# Nanobody design against a translation elongation factor EFTs/EF1B dimerisation domain-containing protein

Target sequence: MHKVIHTYTHPGGQVGVMVEASCETDFAGRTDVFGTFVHDVALQVAAMAPESVEKLMAQDYVKDGSRTIAGLLAAVKEELKEDCAITRFVRWYTVEETKV

Starting nanobody, numbered sequentially: QVQLVESGGGLVQAGGSLRLSCAASGSTSRINAMGWYRQAPGKQRELVAVITKYGKPEYADSVEGRSTISSDNAKNTVYLQLSSLKPEDTAVYYCNAVQFDEDDPDTLNFYWGQGTQVTVSS

Co-folded model of the target and the binder:
């Protein structure tokens, strides 16, 4: 089993995300298809703030609502012929209070 | 640039209902999702509900079953219906919009409204 950590920080510094993903082989983990998927998941978490992996998997993909995140994962698993998963994530969020 | 204007806040009795509205203007055709966050005094701003431009809503556990988010794409407006309100729902509610940058699709832009106060009395 191969695991990777991917991070995304919003350019304005308001949101930071860390996603852990897994696949069976380190070869699959180095593919563009796997890397792009994990990055897209990080963007999804940043945009949609899911409370759990279960909720994340059920969300419509924010870039293309014809697909869920689970559907994107299924397509990655089919292309790589490997079991893959999103195992955990964190989302940190900060914003200055607006003055009245 | 996207501007967001909230309305519909106010004082309501516990068990009551409110409907919040958020109208978006500016570069609205590229908005990927809109939603509502809330912030009680001394707490971090937290997600309440979000809806994509494709219409599927998502809810925080704290309001699931007591809230409905919906959109009117013709008016660039998102609504949050809150029901069975509790004193712990008291907060400033902020509209949020998220879009991927036109020139860099790996960059998110976040936009916020000014907030609308919801106060739930017991």
């Amino acid at each position: 089993m191969h695991k990777v950590i991917h991070t995304y920080t919003h350019p304005g510094g308001q949101v930071g995300v860390m996603v852990e993903a897994s696949c069976e082989t380190d070869f699959a983990g180095r593919t563009d298809v796997f890397g792009t998927f994990v990055h897209d998941v990080a963007l999804q978490v940043a945009a949609m703030a899911p409370e759990s992996v279960e909720k994340l998997m059920a969300q419509d993909y924010v870039k293309d609502g014809s697909r869920t995140i689970a559907g994107l994962l299924a397509a990655v698993k089919e292309e790589l012929k490997e079991d893959c998963a999103i195992t955990r994530f964190v989302r940190w969020y900060t914003v200055e209070e607006t003055k009245v | 640039q996207v501007q967001l204007v909230e309305s519909g806040g106010g004082l309501v009795q516990a068990g009551g209902s409110l409907r919040l509205s958020c109208a978006a203007s500016g570069s609205t055709s590229r908005i990927n999702a809109m939603g509502w966050y809330r912030q009680a005094p001394g707490k971090q701003r937290e997600l309440v509900a979000v809806i994509t431009k494709y219409g599927k809503p998502e809810y925080a556990d704290s309001v699931e079953g007591r809230s409905t988010i919906s959109s009117d794409n013709a008016k660039n407006t998102v609504y949050l219906q809150l029901s069975s309100l509790k004193p712990e729902d008291t907060a400033v509610y902020y509209c949020n919009a998220v879009q991927f940058d036109e020139d860099d699709p790996d960059t998110l832009n976040f936009y916020w409204g000014q907030g609308t106060q919801v106060t739930v009395s017991s």

All structures and binding changes here are predicted, not measured.

## CDR2 and CDR3

The binder's Lys56 touches target Ala58 and Asp60, its Tyr59 backbone bonds to target Lys55, and its Phe110 lies against target His10 and Val15. How does K56L/Y59W/F110Y fare against the parent, the best design so far?

Result: It is predicted to fare worse. Tyr110 adds a hydrogen bond to the target's Ala46 backbone, but the bonds to Ala58 and Lys55 go, as does binder Glu64's salt bridge to Lys55. These losses may outweigh the gain.

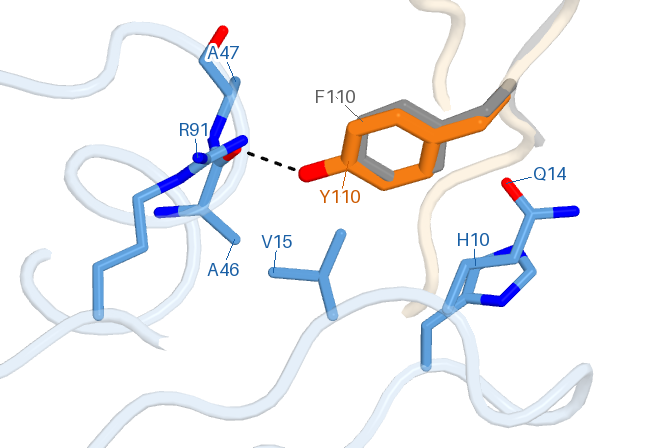
F110Y near target His10, Val15 and Ala46, with the old side chain gray, the new one orange and target residues blue. Here and below, any dashes link polar atoms that lie close in one sampled model; the text counts only contacts that most of the models share.

Binder Tyr54 covers target Lys63 to Gly65, bonding to the Lys63 backbone, while binder Asp106 meets target His39. Is Y54F/D106F expected to keep, gain or lose binding?

Result: It is expected to keep it. Phe54 covers the same loop without the bond, suggesting the hydroxyl is dispensable. Phe106 still meets His39.

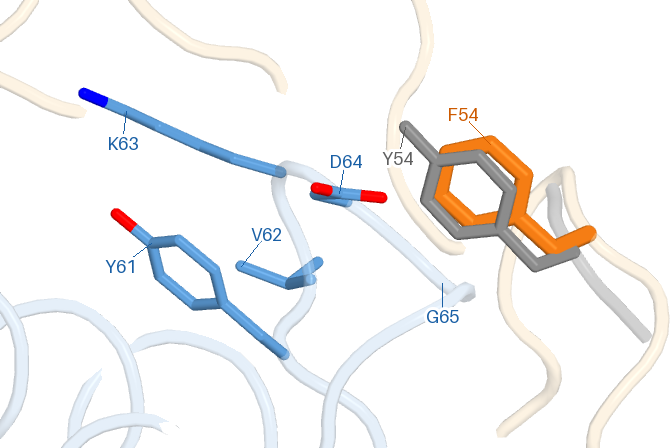
Y54F beside target Lys63, Asp64 and Gly65.

Binder Thr52 rests against target Met48. Is it true that T52I/K56L/D106P, which also alters the Asp60 and His39 contacts, would impair recognition?

Result: True, and the predicted loss is large. Ile52 also reaches target Asp60 and Val62, Leu56 and Pro106 make only backbone bonds, and the pose shifts. Crowding or proline's rigidity could be responsible.

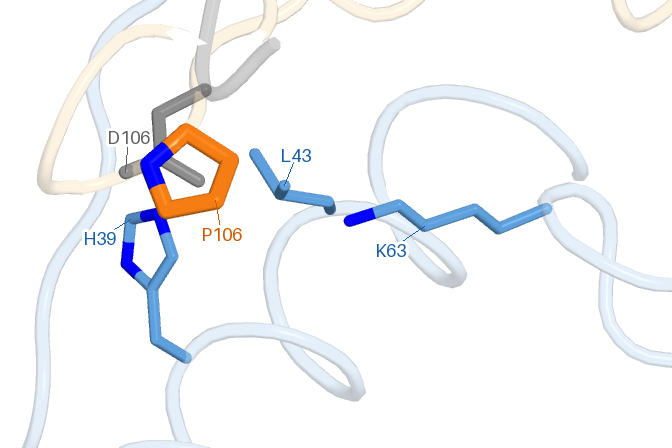
D106P near target His39, Leu43 and Lys63.

Binder Glu58 touches target Gln59, beside the loop that Tyr54 and Lys56 contact. Is Y54G/K56S/E58T worth synthesizing, judging by predicted binding?

Result: Probably not; predicted binding looks unchanged. Gly54 loses steady contact and Thr58 only grazes Gln59. Ser56 hydrogen-bonds to target Asp60, perhaps compensating.

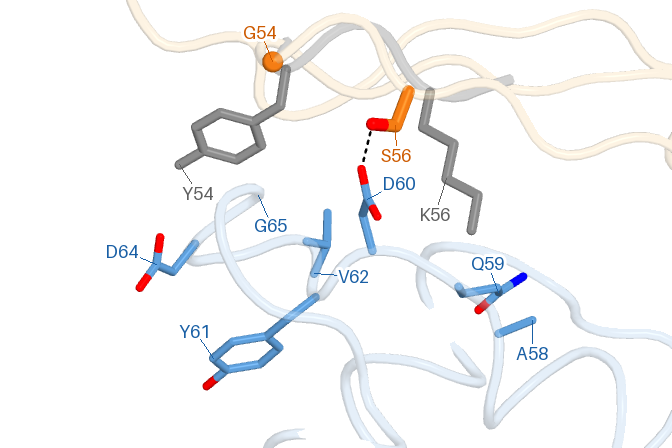
Y54G and K56S along target Ala58 to Gly65.

## Around the target's His39 and Lys63

Binder Tyr54 and Asp106 meet target Lys63 and His39, respectively. How does Y54S/D106E compare with the parent?

Result: It is predicted to fare about equally. Ser54 bonds to target Asp60. The longer Glu106 bonds to His39 and forms a salt bridge with Lys63, but nears target Asp40, whose like charge may cancel the benefit.

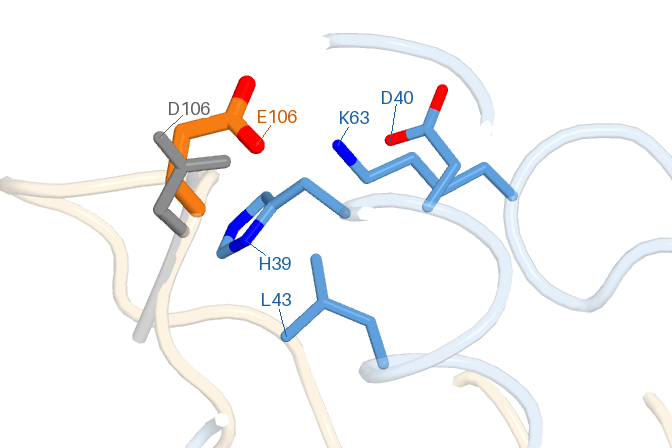
D106E among target His39, Asp40 and Lys63.

Binder Asn32 bonds to the target's Val62 backbone, and the backbone of binder Pro105 bonds to target Lys63. What is N32A/P105D expected to do to binding?

Result: Predicted binding holds. Asp105 retains the backbone bond, which needs no particular side chain. Ala32 loses its bond, apparently at little cost.

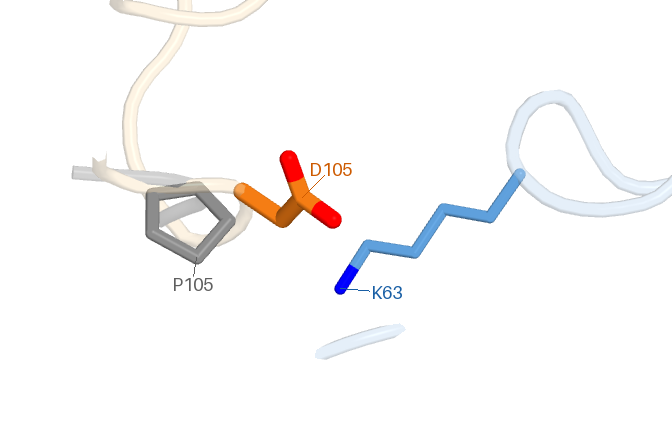
P105D beside target Lys63.

Binder Leu108 nestles against target Leu43, Ala46 and Ala47, its backbone bonding to Tyr8 and His10. Would E58F/L108F, which also alters the Gln59 contact, impair recognition?

Result: No; predicted recognition stays steady. Phe58 still touches Gln59, and Phe108 fills the same site while losing the Tyr8 bond. The site seems to accept either hydrophobic shape.

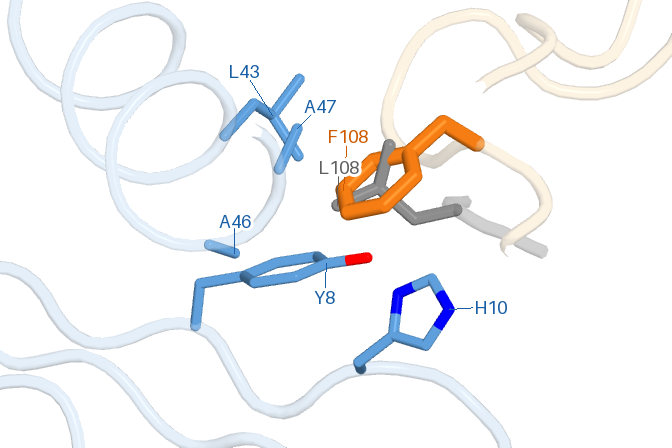
L108F among target Tyr8, His10, Leu43, Ala46 and Ala47.

Binder Phe100 spans target Leu43, Val62 and Lys63, and Asp106 adjoins target His39. Is F100I/D106H worth making?

Result: Probably not; computed binding is about the same. Ile100 reaches only Lys63, while His106 adds a backbone bond to His39, possibly offsetting the lost packing.

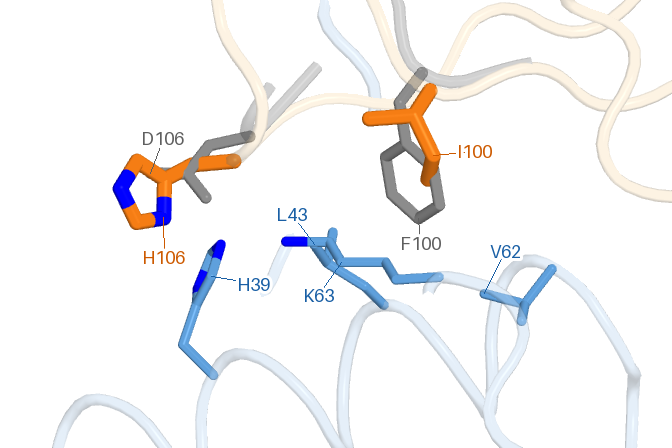
F100I and D106H near target His39, Leu43, Val62 and Lys63.

## The target's Gln59 to Gly65 loop

Binder Asn32, Lys56 and Glu58 touch target Val62, Asp60 and Gln59, respectively. How does N32S/K56S/E58N fare?

Result: About equally, by prediction. Ser32 loses its bond, Ser56 bonds to Asp60, and Asn58 turns to the target's Met48 backbone. The exchanges appear to balance.

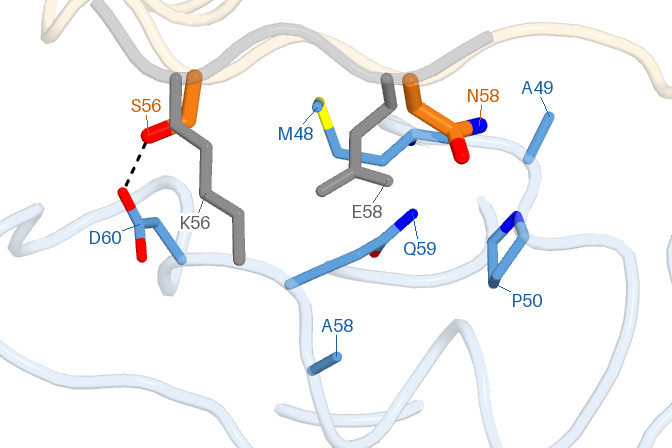
E58N and K56S near target Met48, Gln59 and Asp60.

Binder Tyr54 and Phe100 both touch target Lys63, and binder Thr107 rests against target Pro11. Is Y54F/F100Y/T107S expected to keep, gain or lose binding?

Result: It is expected to gain, and becomes the parent. Phe54 covers target Asp64 and Gly65, Tyr100 keeps the old ring's contacts, and Ser107 hydrogen-bonds to target Tyr8. That bond may help, though no replacement is tested alone.

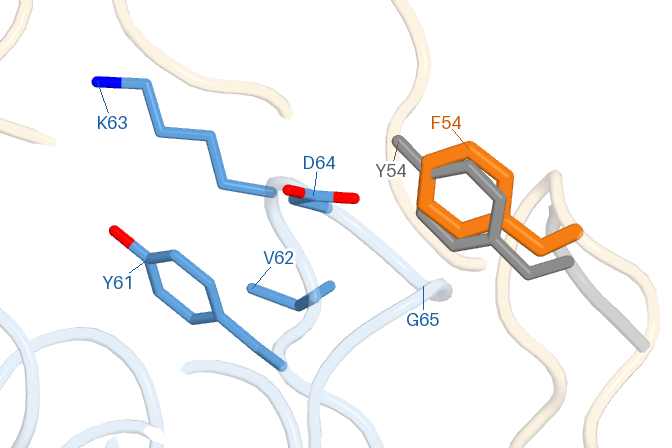
Y54F alongside target Lys63 to Gly65.

In this parent, Lys56 forms a salt bridge with target Asp60, and Asn109 skims target His10. True or false: K56S/N109D would impair recognition?

Result: False; predicted recognition improves, and this mutant becomes the parent. Ser56 hydrogen-bonds to Asp60, Asp109 stays peripheral, and binder Trp112 gains a bond to target Gln14. A short hydroxyl may suit Asp60, but earlier K56S mutants were neutral, so the credit is uncertain.

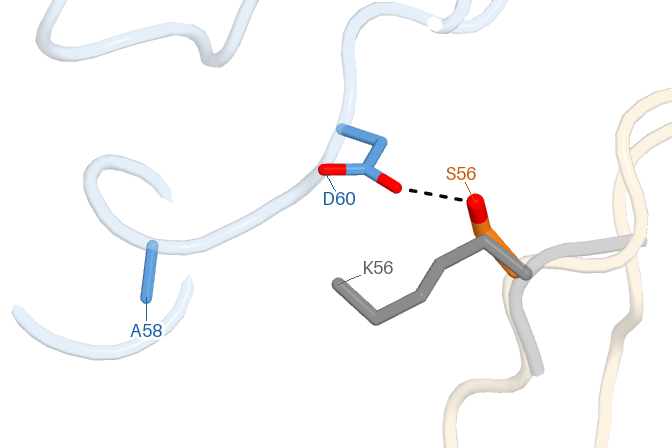
K56S beside target Ala58 and Asp60.

Binder Phe54 now covers target Lys63 to Gly65, and Glu58 touches target Gln59. Is F54W/E58Q worth synthesizing?

Result: No, it is predicted to bind worse. Trp54 also reaches target Val62, and Gln58 bonds to target Lys55 and Gln59, while bonds to target Arg91 and Gln14 disappear. The contacts do not clearly explain the decline.

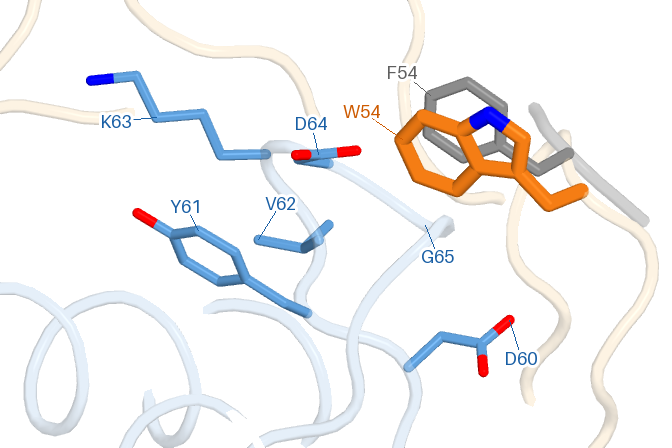
F54W against target Val62 to Gly65.

## CDR3 and the target's Leu43 to Ala47 helix

Binder Tyr100 and Leu108 share target Leu43, while Phe110 meets target His10, Val15 and Ala46. How does Y100W/L108D/F110W compare?

Result: It is predicted to fare far worse. Both tryptophans add contacts, but Asp108 leaves the helix for target Pro11, and binder Asp106 loses target His39. A charge probably cannot settle on this nonpolar patch.

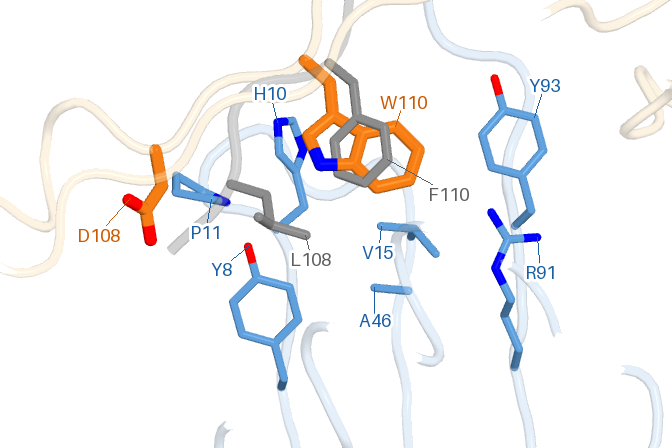
F110W and L108D near target Tyr8, His10, Pro11, Val15 and Ala46.

Binder Val98 and Leu108 both touch target Ala47. What is V98I/L108D expected to do to binding?

Result: Computed binding weakens. Ile98 extends to target His10 and Ala46, but Asp108 again leaves the helix and the His39 contact is lost. The repetition points toward L108D.

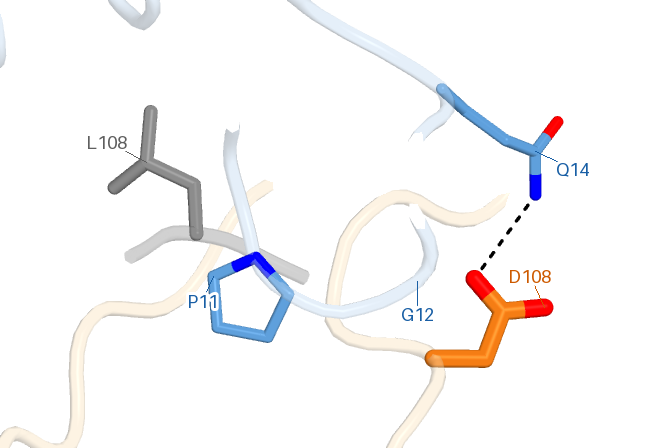
L108D near target Pro11, Gly12 and Gln14, with the old binder laid onto the new pose.

Binder Phe54 covers the target's Lys63 loop, Tyr59 grazes target Lys55, and Phe110 lies over target Val15. Would F54A/Y59L/F110K impair recognition?

Result: Yes, severely in the prediction. The complex cannot be modelled reliably, so its contacts are unknown. Since position 54 tolerated small residues earlier, lysine on a largely nonpolar surface is a plausible culprit.

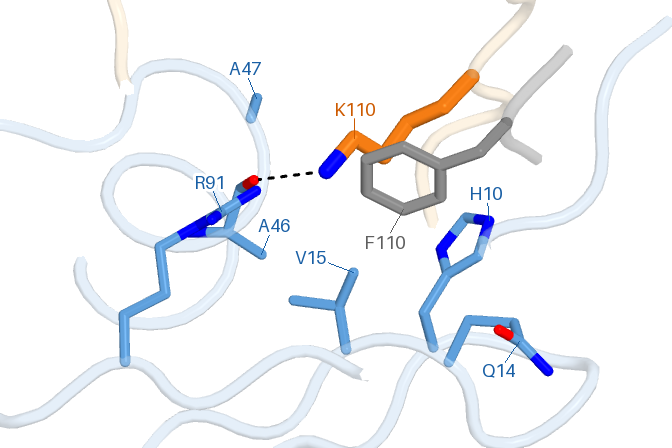
F110K near target His10, Val15 and Ala46.

Binder Asn32, Thr52 and Tyr100 all converge on target Val62. Is N32R/T52S/Y100S worth making?

Result: No, it is expected to bind far worse. Arg32 touches Val62 without bonding, Ser52 keeps only target Met48, and Ser100 makes no lasting contact. Thinner packing around Val62 may be the cost.

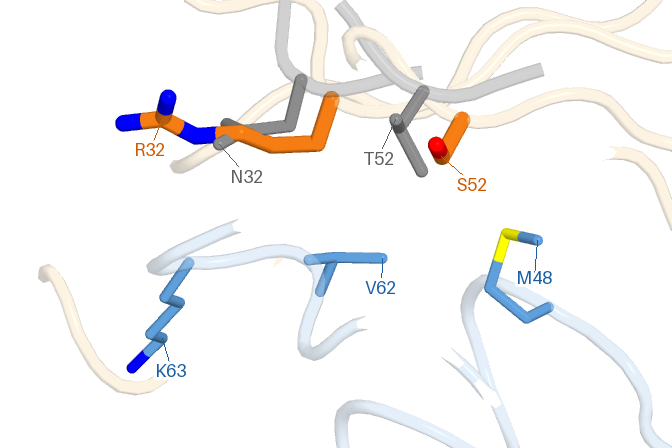
T52S and N32R near target Met48, Val62 and Lys63.

The binder's Tyr100 ring spans target Leu43, Val62 and Lys63, and its Phe110 ring spans target His10, Val15 and Ala46. How does Y100I/F110I fare?

Result: It is predicted to fare worse. Ile100 retains only Lys63, and Ile110 only His10. Isoleucine at 100 was tolerated earlier, so the loss may come from position 110 or from removing both rings.

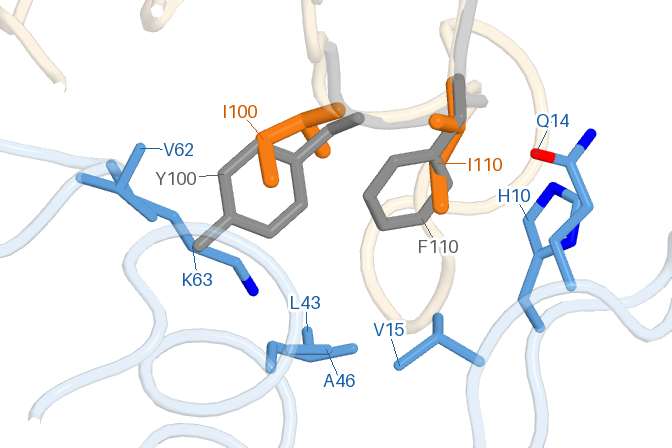
F110I and Y100I near target His10, Val15, Leu43, Val62 and Lys63.

## Around the target's Met48

Binder Ala33 just brushes target Met48 and Val62, Glu58 touches target Gln59, and Gln99 has no lasting contact. Is A33V/E58D/Q99M predicted to keep, gain or lose binding?

Result: It is predicted to gain, and becomes the parent. Val33 presses against Met48 and Val62, plausibly filling a hydrophobic gap, and the shorter Asp58 hydrogen-bonds to Gln59. Met99 stays uninvolved. Either new interaction could contribute.

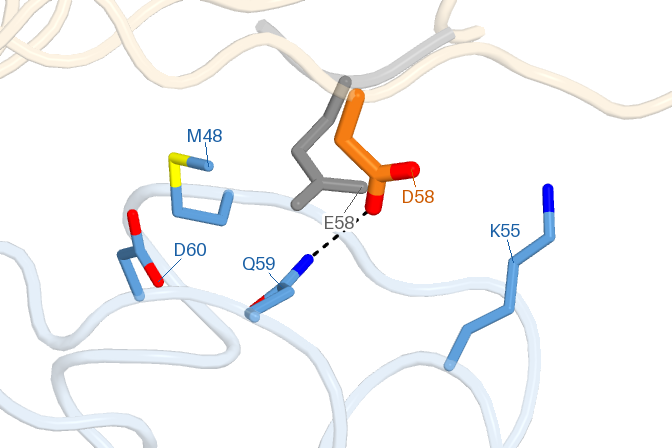
E58D near target Lys55, Gln59 and Asp60.

## What the target wants

The best design carries A33V/Y54F/K56S/E58D/Q99M/F100Y/T107S/N109D. It has a confidently modelled interface and is predicted to bind far better than the start.

Final sequence: QVQLVESGGGLVQAGGSLRLSCAASGSTSRINVMGWYRQAPGKQRELVAVITKFGSPDYADSVEGRSTISSDNAKNTVYLQLSSLKPEDTAVYYCNAVMYDEDDPDSLDFYWGQGTQVTVSS

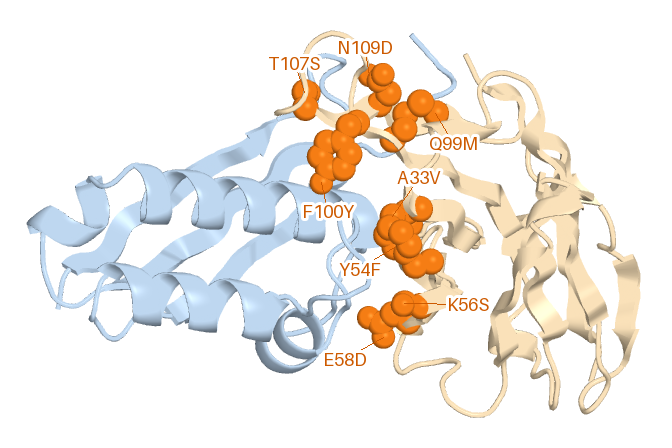
The final complex, with the target pale blue, the binder pale orange and side chains that differ from the start as orange spheres.

The predictions favor a hydrophobic center: leucine or phenylalanine at binder position 108 against target Leu43 and Ala47, phenylalanine at 110 over target His10, Val15 and Ala46, and valine at 33 against target Met48 and Val62. Tyr100 and Phe54 cover the target's Val62 to Gly65 loop, though both positions tolerate some smaller residues.

Around that center, they favor short polar side chains, with binder Ser56, Asp58 and Ser107 bonding to target Asp60, Gln59 and Tyr8, respectively. Binder Asp61 and Glu64, never replaced, pair with target Lys55.

They disfavor charge at 108 or 110, leucine at 56, serine at 100 and extra bulk added merely for more contacts. Because replacements always come in groups, these preferences remain inferences.